# Shaping a minibinder against a Giardia fibroblast growth factor family protein

The target is a Giardia protein of the fibroblast growth factor family, or possibly one domain of it: MIELANRALIRLRSCNTGKYLRIMRTGEVNATGGKGPDAVFIVHRIDANHIKLNSAESTKYWLRVDPNGEIHTDGNSGQASRFVVKHDSRFNISLSPVECLDWHLGATRTGVVPPCTNVTSGRDGRFIVERVESWPTNY

The starting binder is a helical design of 73 residues: MTEEERKQVEEMLKILKAGEKTMPKEEAVELYKKIDDVMDLEEFVNFMKSVHKKHPSLFKTLNKLNDLLNKMQ

Predicted starting complex, target first:
Amino acid sequence: MIELANRALIRLRSCNTGKYLRIMRTGEVNATGGKGPDAVFIVHRIDANHIKLNSAESTKYWLRVDPNGEIHTDGNSGQASRFVVKHDSRFNISLSPVECLDWHLGATRTGVVPPCTNVTSGRDGRFIVERVESWPTNY
Amino acid sequence: MTEEERKQVEEMLKILKAGEKTMPKEEAVELYKKIDDVMDLEEFVNFMKSVHKKHPSLFKTLNKLNDLLNKMQ
């Protein structure tokens, strides 16, 4: 089982699109990314199963889930920026907001990141964790 | 981070590079602890970019070995 340690540099490849979750410099979140810089996340470990996710390209951006399940990038130290990590296998994970474990960070087949309320524990709510092995230069 | 802290991190990196093939795990854990103590996120990103540019094999190894930090808690 892969451990998501503090300061780990990772990518999250959507099982639904085969492409990477990213926070664009504009703050837009989608799952249509390649292995460019905006798909690199810094993991912040809160405890054994809780993490926060920061954009390595734009360190002001942290993923947050609002009360309606919508994804934003203005995360902070609060509970809305924390995700519970669940492993289906060594590299296959789901990410649920800590306040609602039935919700999932995910992606539609077209790479839209929908409200977490609309994402199942199936393929649309699963990611493959990949360690960053070389720093991407430009997209 | 202060200039003294930067020099400490750079020395720890030199030691890690020198022992890269023999003893990376403990040295990597100590480096990541120091990074957590003295660097903000922007400094961390710039540091890791520099490591990647100067020592690409070490960058890959270092990012894999950060898993040991969870065992230290």

The site on the target spans strand residues, including Arg7, Leu9, Ile42, His44 and Arg131, and nearby loops carrying Thr59, Glu133 and Trp135. The binder meets it with helices 3 and 4, part of helix 2 and a connecting loop. Every structure and outcome here is a computer prediction, untested by experiment. Each step mutates the current lead, the best binder so far, and is judged against it.

## Around the target's Arg7 and Glu133

What does Asp40 to Asn do to binding? Predicted binding improves, and the variant becomes the current lead. This loop residue only grazes the target's Arg7 in either form. Farther away, the binder's Asn66 and Asn70 gain hydrogen bonds to the backbone of target Asn6, while helix 3 loses some packing. The local contacts do not explain the gain.

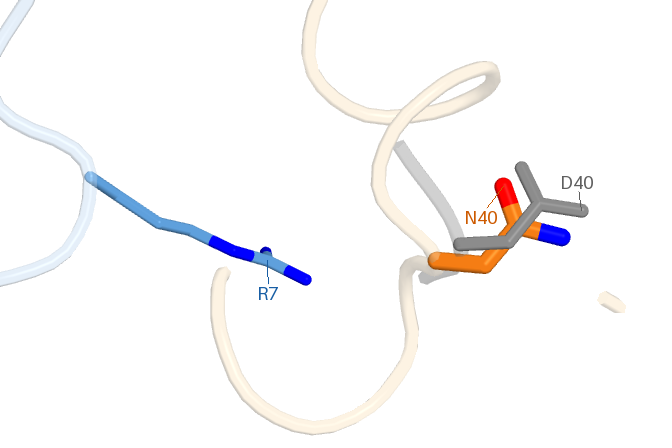
Asp40 to Asn near Arg7, with the old side chain in gray, the new one in orange and the target in blue. Throughout, dashed lines are the polar contacts of just the one model drawn; only those that persist from model to model count as bonds in the text.

Is the Lys60 to His variant a weaker or stronger partner? Far weaker, the prediction says, so lysine stays. On helix 4, lysine brushes the target's Glu133, whereas histidine rests against it. Losing a positive charge near an acid might matter, but the contacts hardly account for so large a drop.

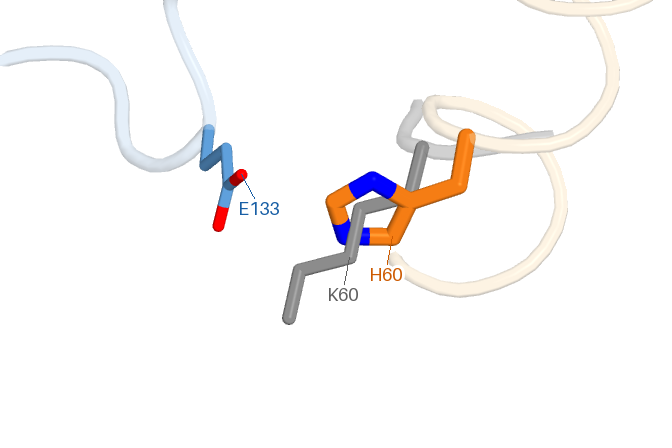
Lys60 to His beside the target's Glu133.

Does Leu41 to Asp reduce binding? No, it is predicted to increase it, and we carry it forward. Leucine, early in helix 3, lies against the target's Ile42 and Trp62. Aspartate keeps Ile42, trades Trp62 for Thr59 and hydrogen-bonds to target His44. This partly polar patch seems to reward a hydrogen-bond acceptor over a purely greasy side chain.

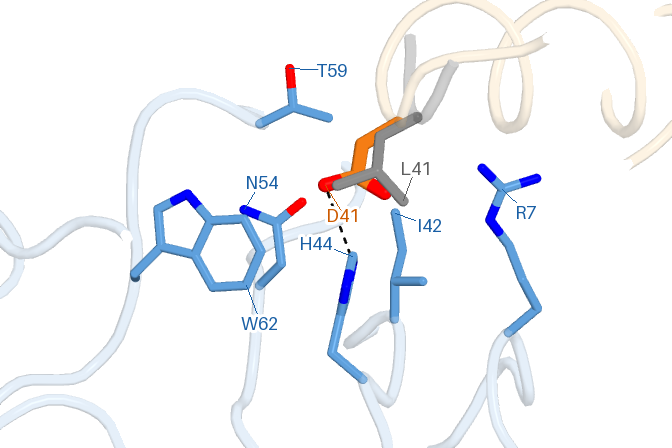
Leu41 to Asp among the target's Arg7, Ile42, His44, Asn54, Thr59 and Trp62.

Do Asp36 to Thr, Phe44 to Tyr, Ser50 to Leu and Lys60 to Leu together give stronger binding? Yes, the modelled binding is stronger, and all four join the current lead. Tyr44 on helix 3 keeps phenylalanine's contacts with the target's Arg7 and Leu9, loses Ile42, and adds a hydrogen bond to the Arg7 backbone. On helix 2, Thr36 exchanges a salt bridge to Arg7 for a hydrogen bond involving backbone. Leu60 leans on target Glu133, so a positive charge there is evidently dispensable, and position 50 makes no lasting contact. We cannot credit any single mutation.

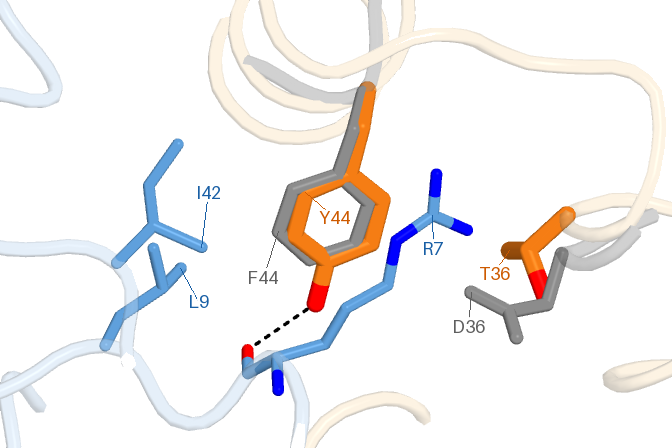
Phe44 to Tyr and Asp36 to Thr, with the target's Arg7, Leu9 and Ile42.

## The end of helix 4

Does Lys71 to Glu hurt binding? No, predicted binding is essentially unchanged, and the current lead stands. Lysine touches the target's Ile2, while glutamate finds no stable partner. That contact appears to be worth little.

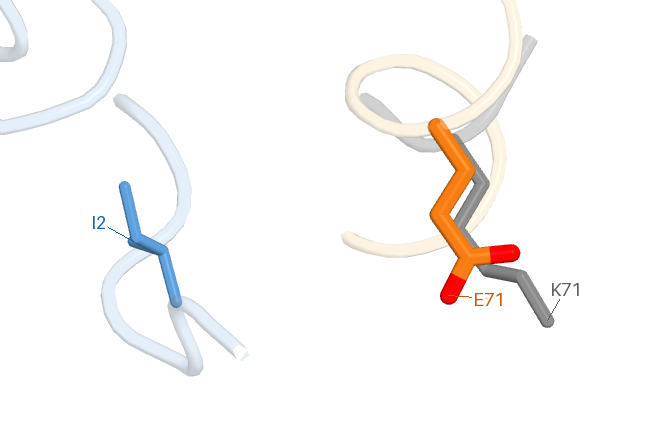
Lys71 to Glu near the target's Ile2.

And what is the effect of Lys71 to Arg? Computed binding is again unaltered, so we keep lysine. Arginine preserves both the charge and the contact with target Ile2. This edge of the interface seems indifferent to the sign of the charge.

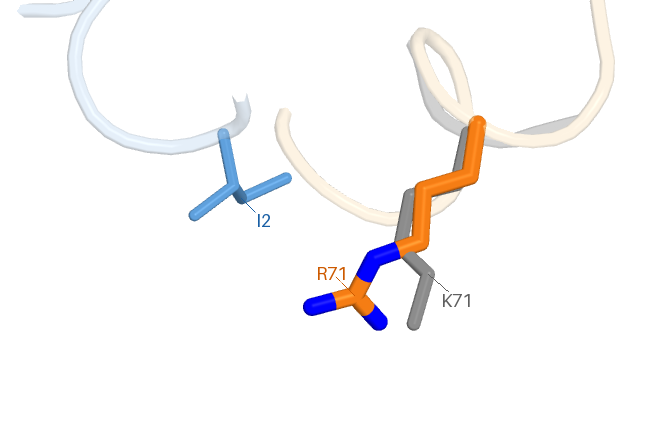
Lys71 to Arg near the target's Ile2.

## Helix 3 and its neighbours

Do Met39 to Trp, His52 to Asp, Leu60 to Glu and Gln73 to Glu make a weaker or stronger partner? A much weaker one is predicted, and none is kept. Loop position 39 retains its backbone hydrogen bond with the target's Arg7, and position 52 on helix 3 still meets target Ser134 and Trp135. Terminal position 73 stays uninvolved. Glu60, however, loses touch with target Glu133, plausibly through repulsion. The binder's Tyr44 also loses its hydrogen bond, and both it and Phe59 leave target Leu9, so the damage may have several sources.

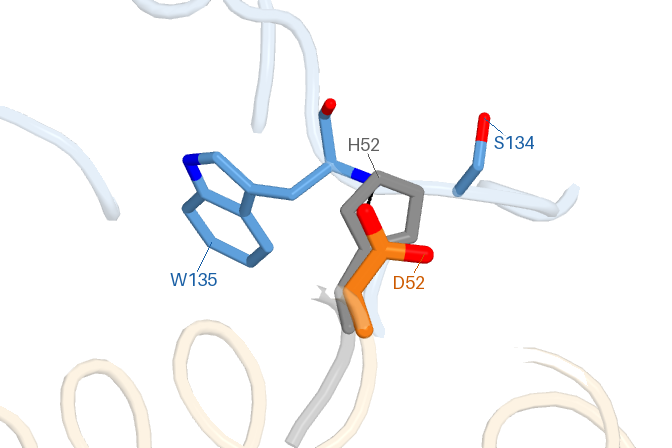
His52 to Asp beside the target's Ser134 and Trp135.

Does combining Asn40 to Trp, Tyr44 to Asp, His52 to Val and Asn70 to Lys reduce binding? Yes, sharply in the prediction, and we discard the set. No reliable bound arrangement emerges, so we can only consider what is replaced: the Tyr44 ring against the target's Arg7 and Leu9, His52 at target Trp135, and Asn70 bonded to the backbone of target Asn6. Asn40 has little contact to lose.

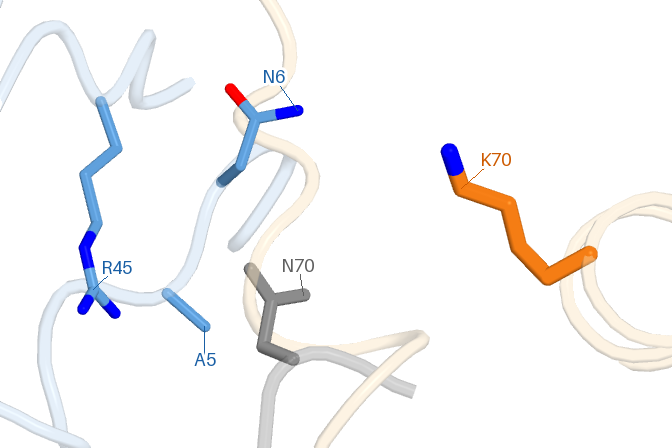
Asn70 to Lys, overlaid on the earlier pose, with the target's Ala5, Asn6 and Arg45.

Does Tyr44 to Asn alone bind more strongly? No, it is expected to bind far more weakly, and tyrosine stays. This one mutation leaves the binder without a dependable placement. Asparagine can form hydrogen bonds, but it probably lacks the reach and broad face needed to cover the target's Arg7 and Leu9.

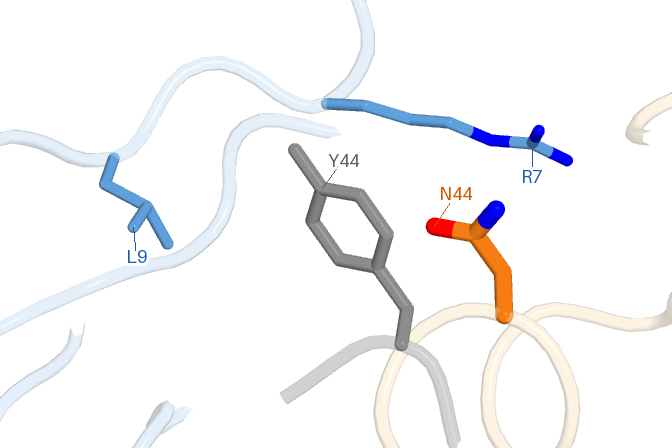
Tyr44 to Asn beside the target's Arg7 and Leu9.

Do Asp41 to Tyr, Tyr44 to Gln, Val45 to Phe and His52 to Tyr hurt binding? Yes, predicted binding suffers badly, and the current lead stands. Again the docking is uncertain. Removing the ring at 44 may suffice, but new rings could also crowd helix 3, especially where little Val45 fits among the target's Ile42, Ala56 and Trp135.

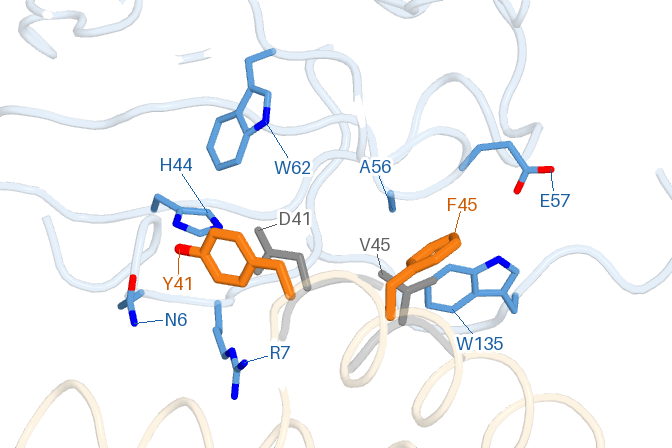
Asp41 to Tyr and Val45 to Phe, overlaid on the earlier pose, with target residues including His44, Ala56, Trp62 and Trp135.

What follows from Thr36 to Trp, Asp41 to Ile, Tyr44 to Arg and Met48 to Leu? Computed binding falls steeply, with no trustworthy pose, and nothing is retained. Isoleucine cannot reproduce aspartate's hydrogen bond to the target's His44, and arginine would bring a positive charge up to target Arg7. Both are plausible costs, inseparable here from the other mutations.

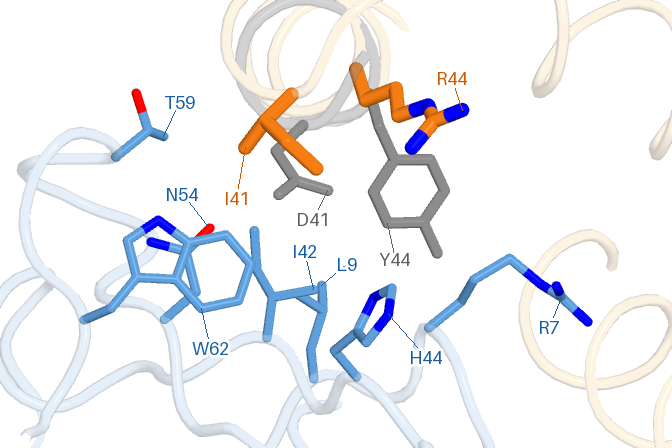
Asp41 to Ile and Tyr44 to Arg, with target residues including Arg7, Leu9, Ile42 and His44.

Is the variant with Glu42 to Tyr, Tyr44 to Leu, Phe59 to Tyr and Asp67 to Asn weaker or stronger? Much weaker, by prediction, so it is set aside. The binder shifts. Leu44 meets the target's Arg7 and Trp135 but misses Leu9, which the binder's Met48 also leaves. On helix 4, Tyr59 abandons Leu9 for the target's Thr137 and Trp135 backbone, and Asn67 reduces a salt bridge with target Arg131 to a hydrogen bond. Position 42 still only skims target Thr59. The fresh contacts apparently cannot make up for those lost.

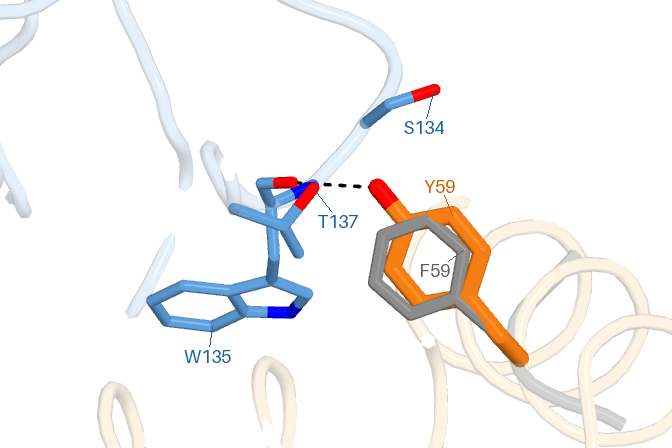
Phe59 to Tyr near the target's Ser134, Trp135 and Thr137, with the old binder overlaid on the new pose.

Does Met48 to Phe reduce binding? No, the computed binding increases, and this becomes the current lead. Both side chains reach from helix 3 to the target's Leu9, but a rigid ring may cover that hydrophobic surface better. Helix 4 adjusts too: Phe59 trades Leu9 for target Ser134, and Asn63 engages target Arg131.

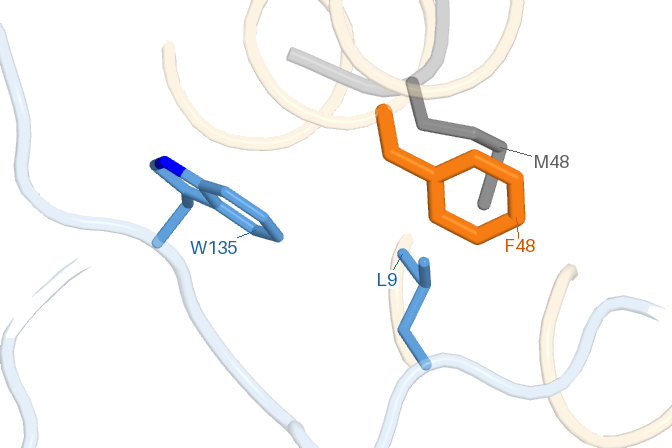
Met48 to Phe with the target's Leu9 and Trp135.

## Across the four helices

In this background, does Lys71 to Glu bind more strongly? No, predicted binding is comparable, and lysine remains. This time glutamate touches the target's Ile2 and lysine does not, another sign that this contact is incidental.

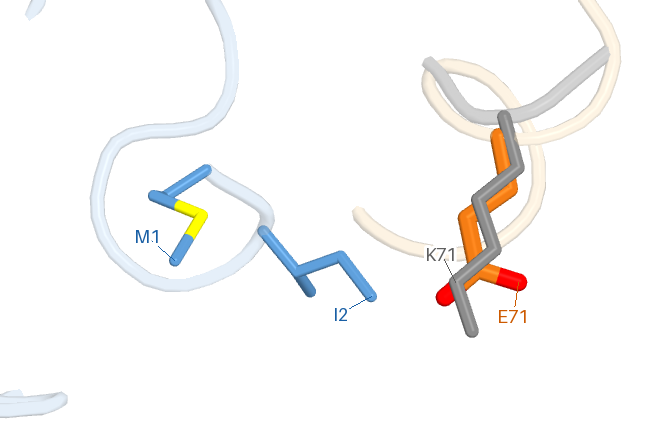
Lys71 to Glu near the target's Met1 and Ile2.

Do Thr36 to Ser, Phe48 to Ile, Lys49 to Gln and His52 to Arg hurt binding? Yes, the modelled loss is large, and we keep the current lead. Ser36 preserves the hydrogen bond with the target's Arg7, but the binder slides. Ile48 misses target Leu9, and Tyr44 loses its hydrogen bond. Gln49 gives up target Trp135 and a salt bridge to target Glu57. Arg52 takes over that bridge but forfeits the hydrogen bond to Trp135's backbone. Asp41 gains salt bridges too, yet charge pairing seems a poor substitute for the original fit.

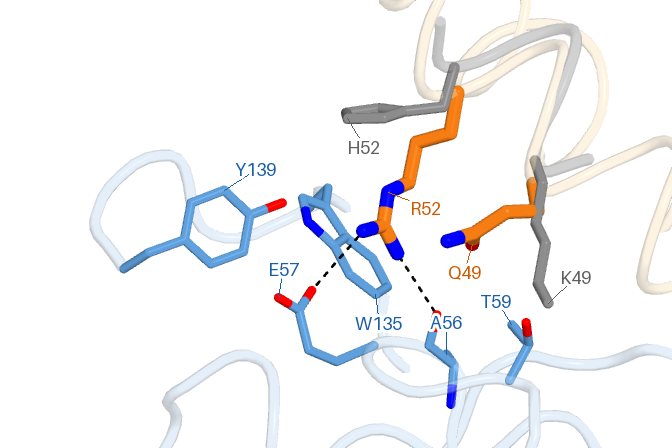
His52 to Arg and Lys49 to Gln, with the old binder overlaid on the new pose, near the target's Ala56, Glu57, Thr59, Trp135 and Tyr139.

What happens when we return Thr36 to Asp? Predicted binding holds level, and threonine stays. Aspartate restores the salt bridge to the target's Arg7, and the binder's Asp41 forms one as well, while Lys49 loses its bridge to target Glu57. Either residue appears to serve at 36.

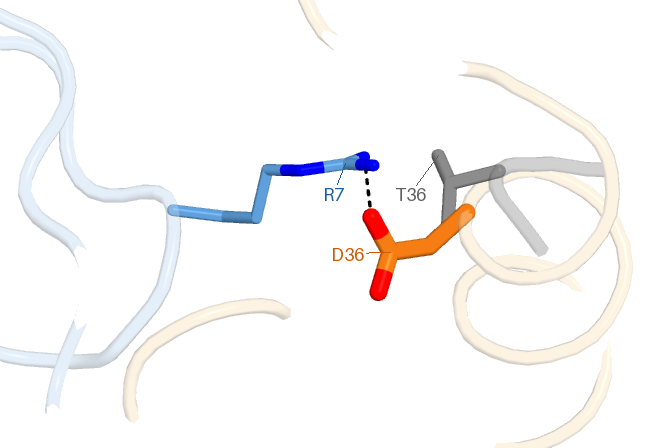
Thr36 to Asp beside the target's Arg7.

Is the Gln8 to Lys variant a weaker or stronger partner? Neither, as computed, and it is not adopted. This helix 1 position makes no sustained contact with the target in either form.

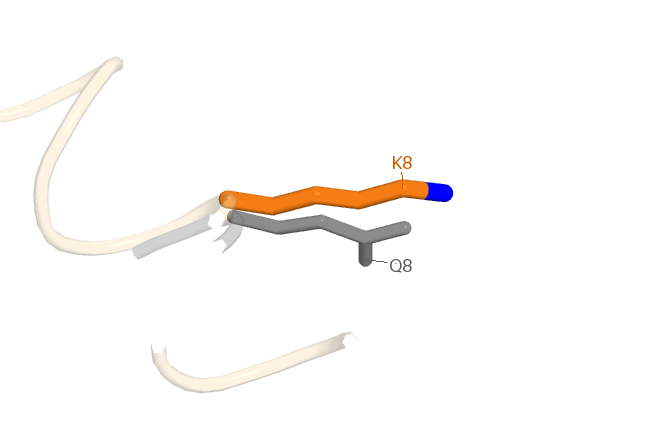
Gln8 to Lys, with no target residue close enough to draw.

Does Phe48 to Tyr reduce binding? No, binding is expected to hold, and phenylalanine stays. Both rings sit against the target's Leu9, and the hydroxyl brings no evident benefit.

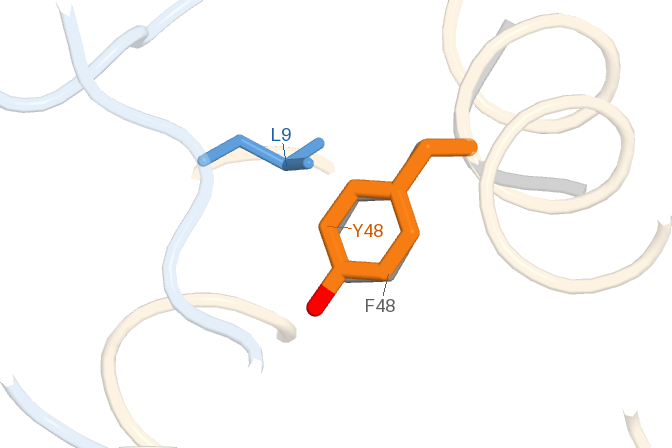
Phe48 to Tyr beside the target's Leu9.

## What the target asks of a binder

The best design overall carries Thr36, Asn40, Asp41, Tyr44, Phe48, Leu50 and Leu60: MTEEERKQVEEMLKILKAGEKTMPKEEAVELYKKITDVMNDEEYVNFFKLVHKKHPSLFLTLNKLNDLLNKMQ

Its interface is modelled with confidence, and its predicted binding is far better than that of the starting design.

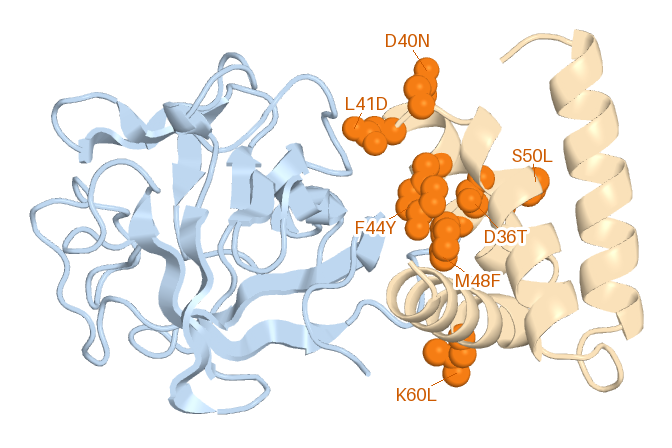
The final complex, with the target in pale blue, the binder in pale orange and side chains that differ from the start as orange spheres.

The predictions favor aromatic side chains over the target's Leu9: tyrosine at binder position 44, where it also bonds to the backbone of target Arg7, and phenylalanine or tyrosine at 48. They favor aspartate at 41, facing target His44, and asparagine over aspartate at 40.

They also support keeping Val45, Lys49 and His52 around the target's Trp135, and Phe59, Leu60, Asn63 and Asp67 along its Arg131 to Ser134 stretch, with Asn66 and Asn70 at its Asn6. That evidence is softer, coming from contacts and combined mutations. Binder positions 8, 36 and 71 tolerate the single mutations tried.

The clearest things to avoid are losing the ring at 44 and placing histidine at 60. An acid at 60 is also suspect, as is any set of mutations that pulls the binder off the target's Leu9, even if it offers new salt bridges.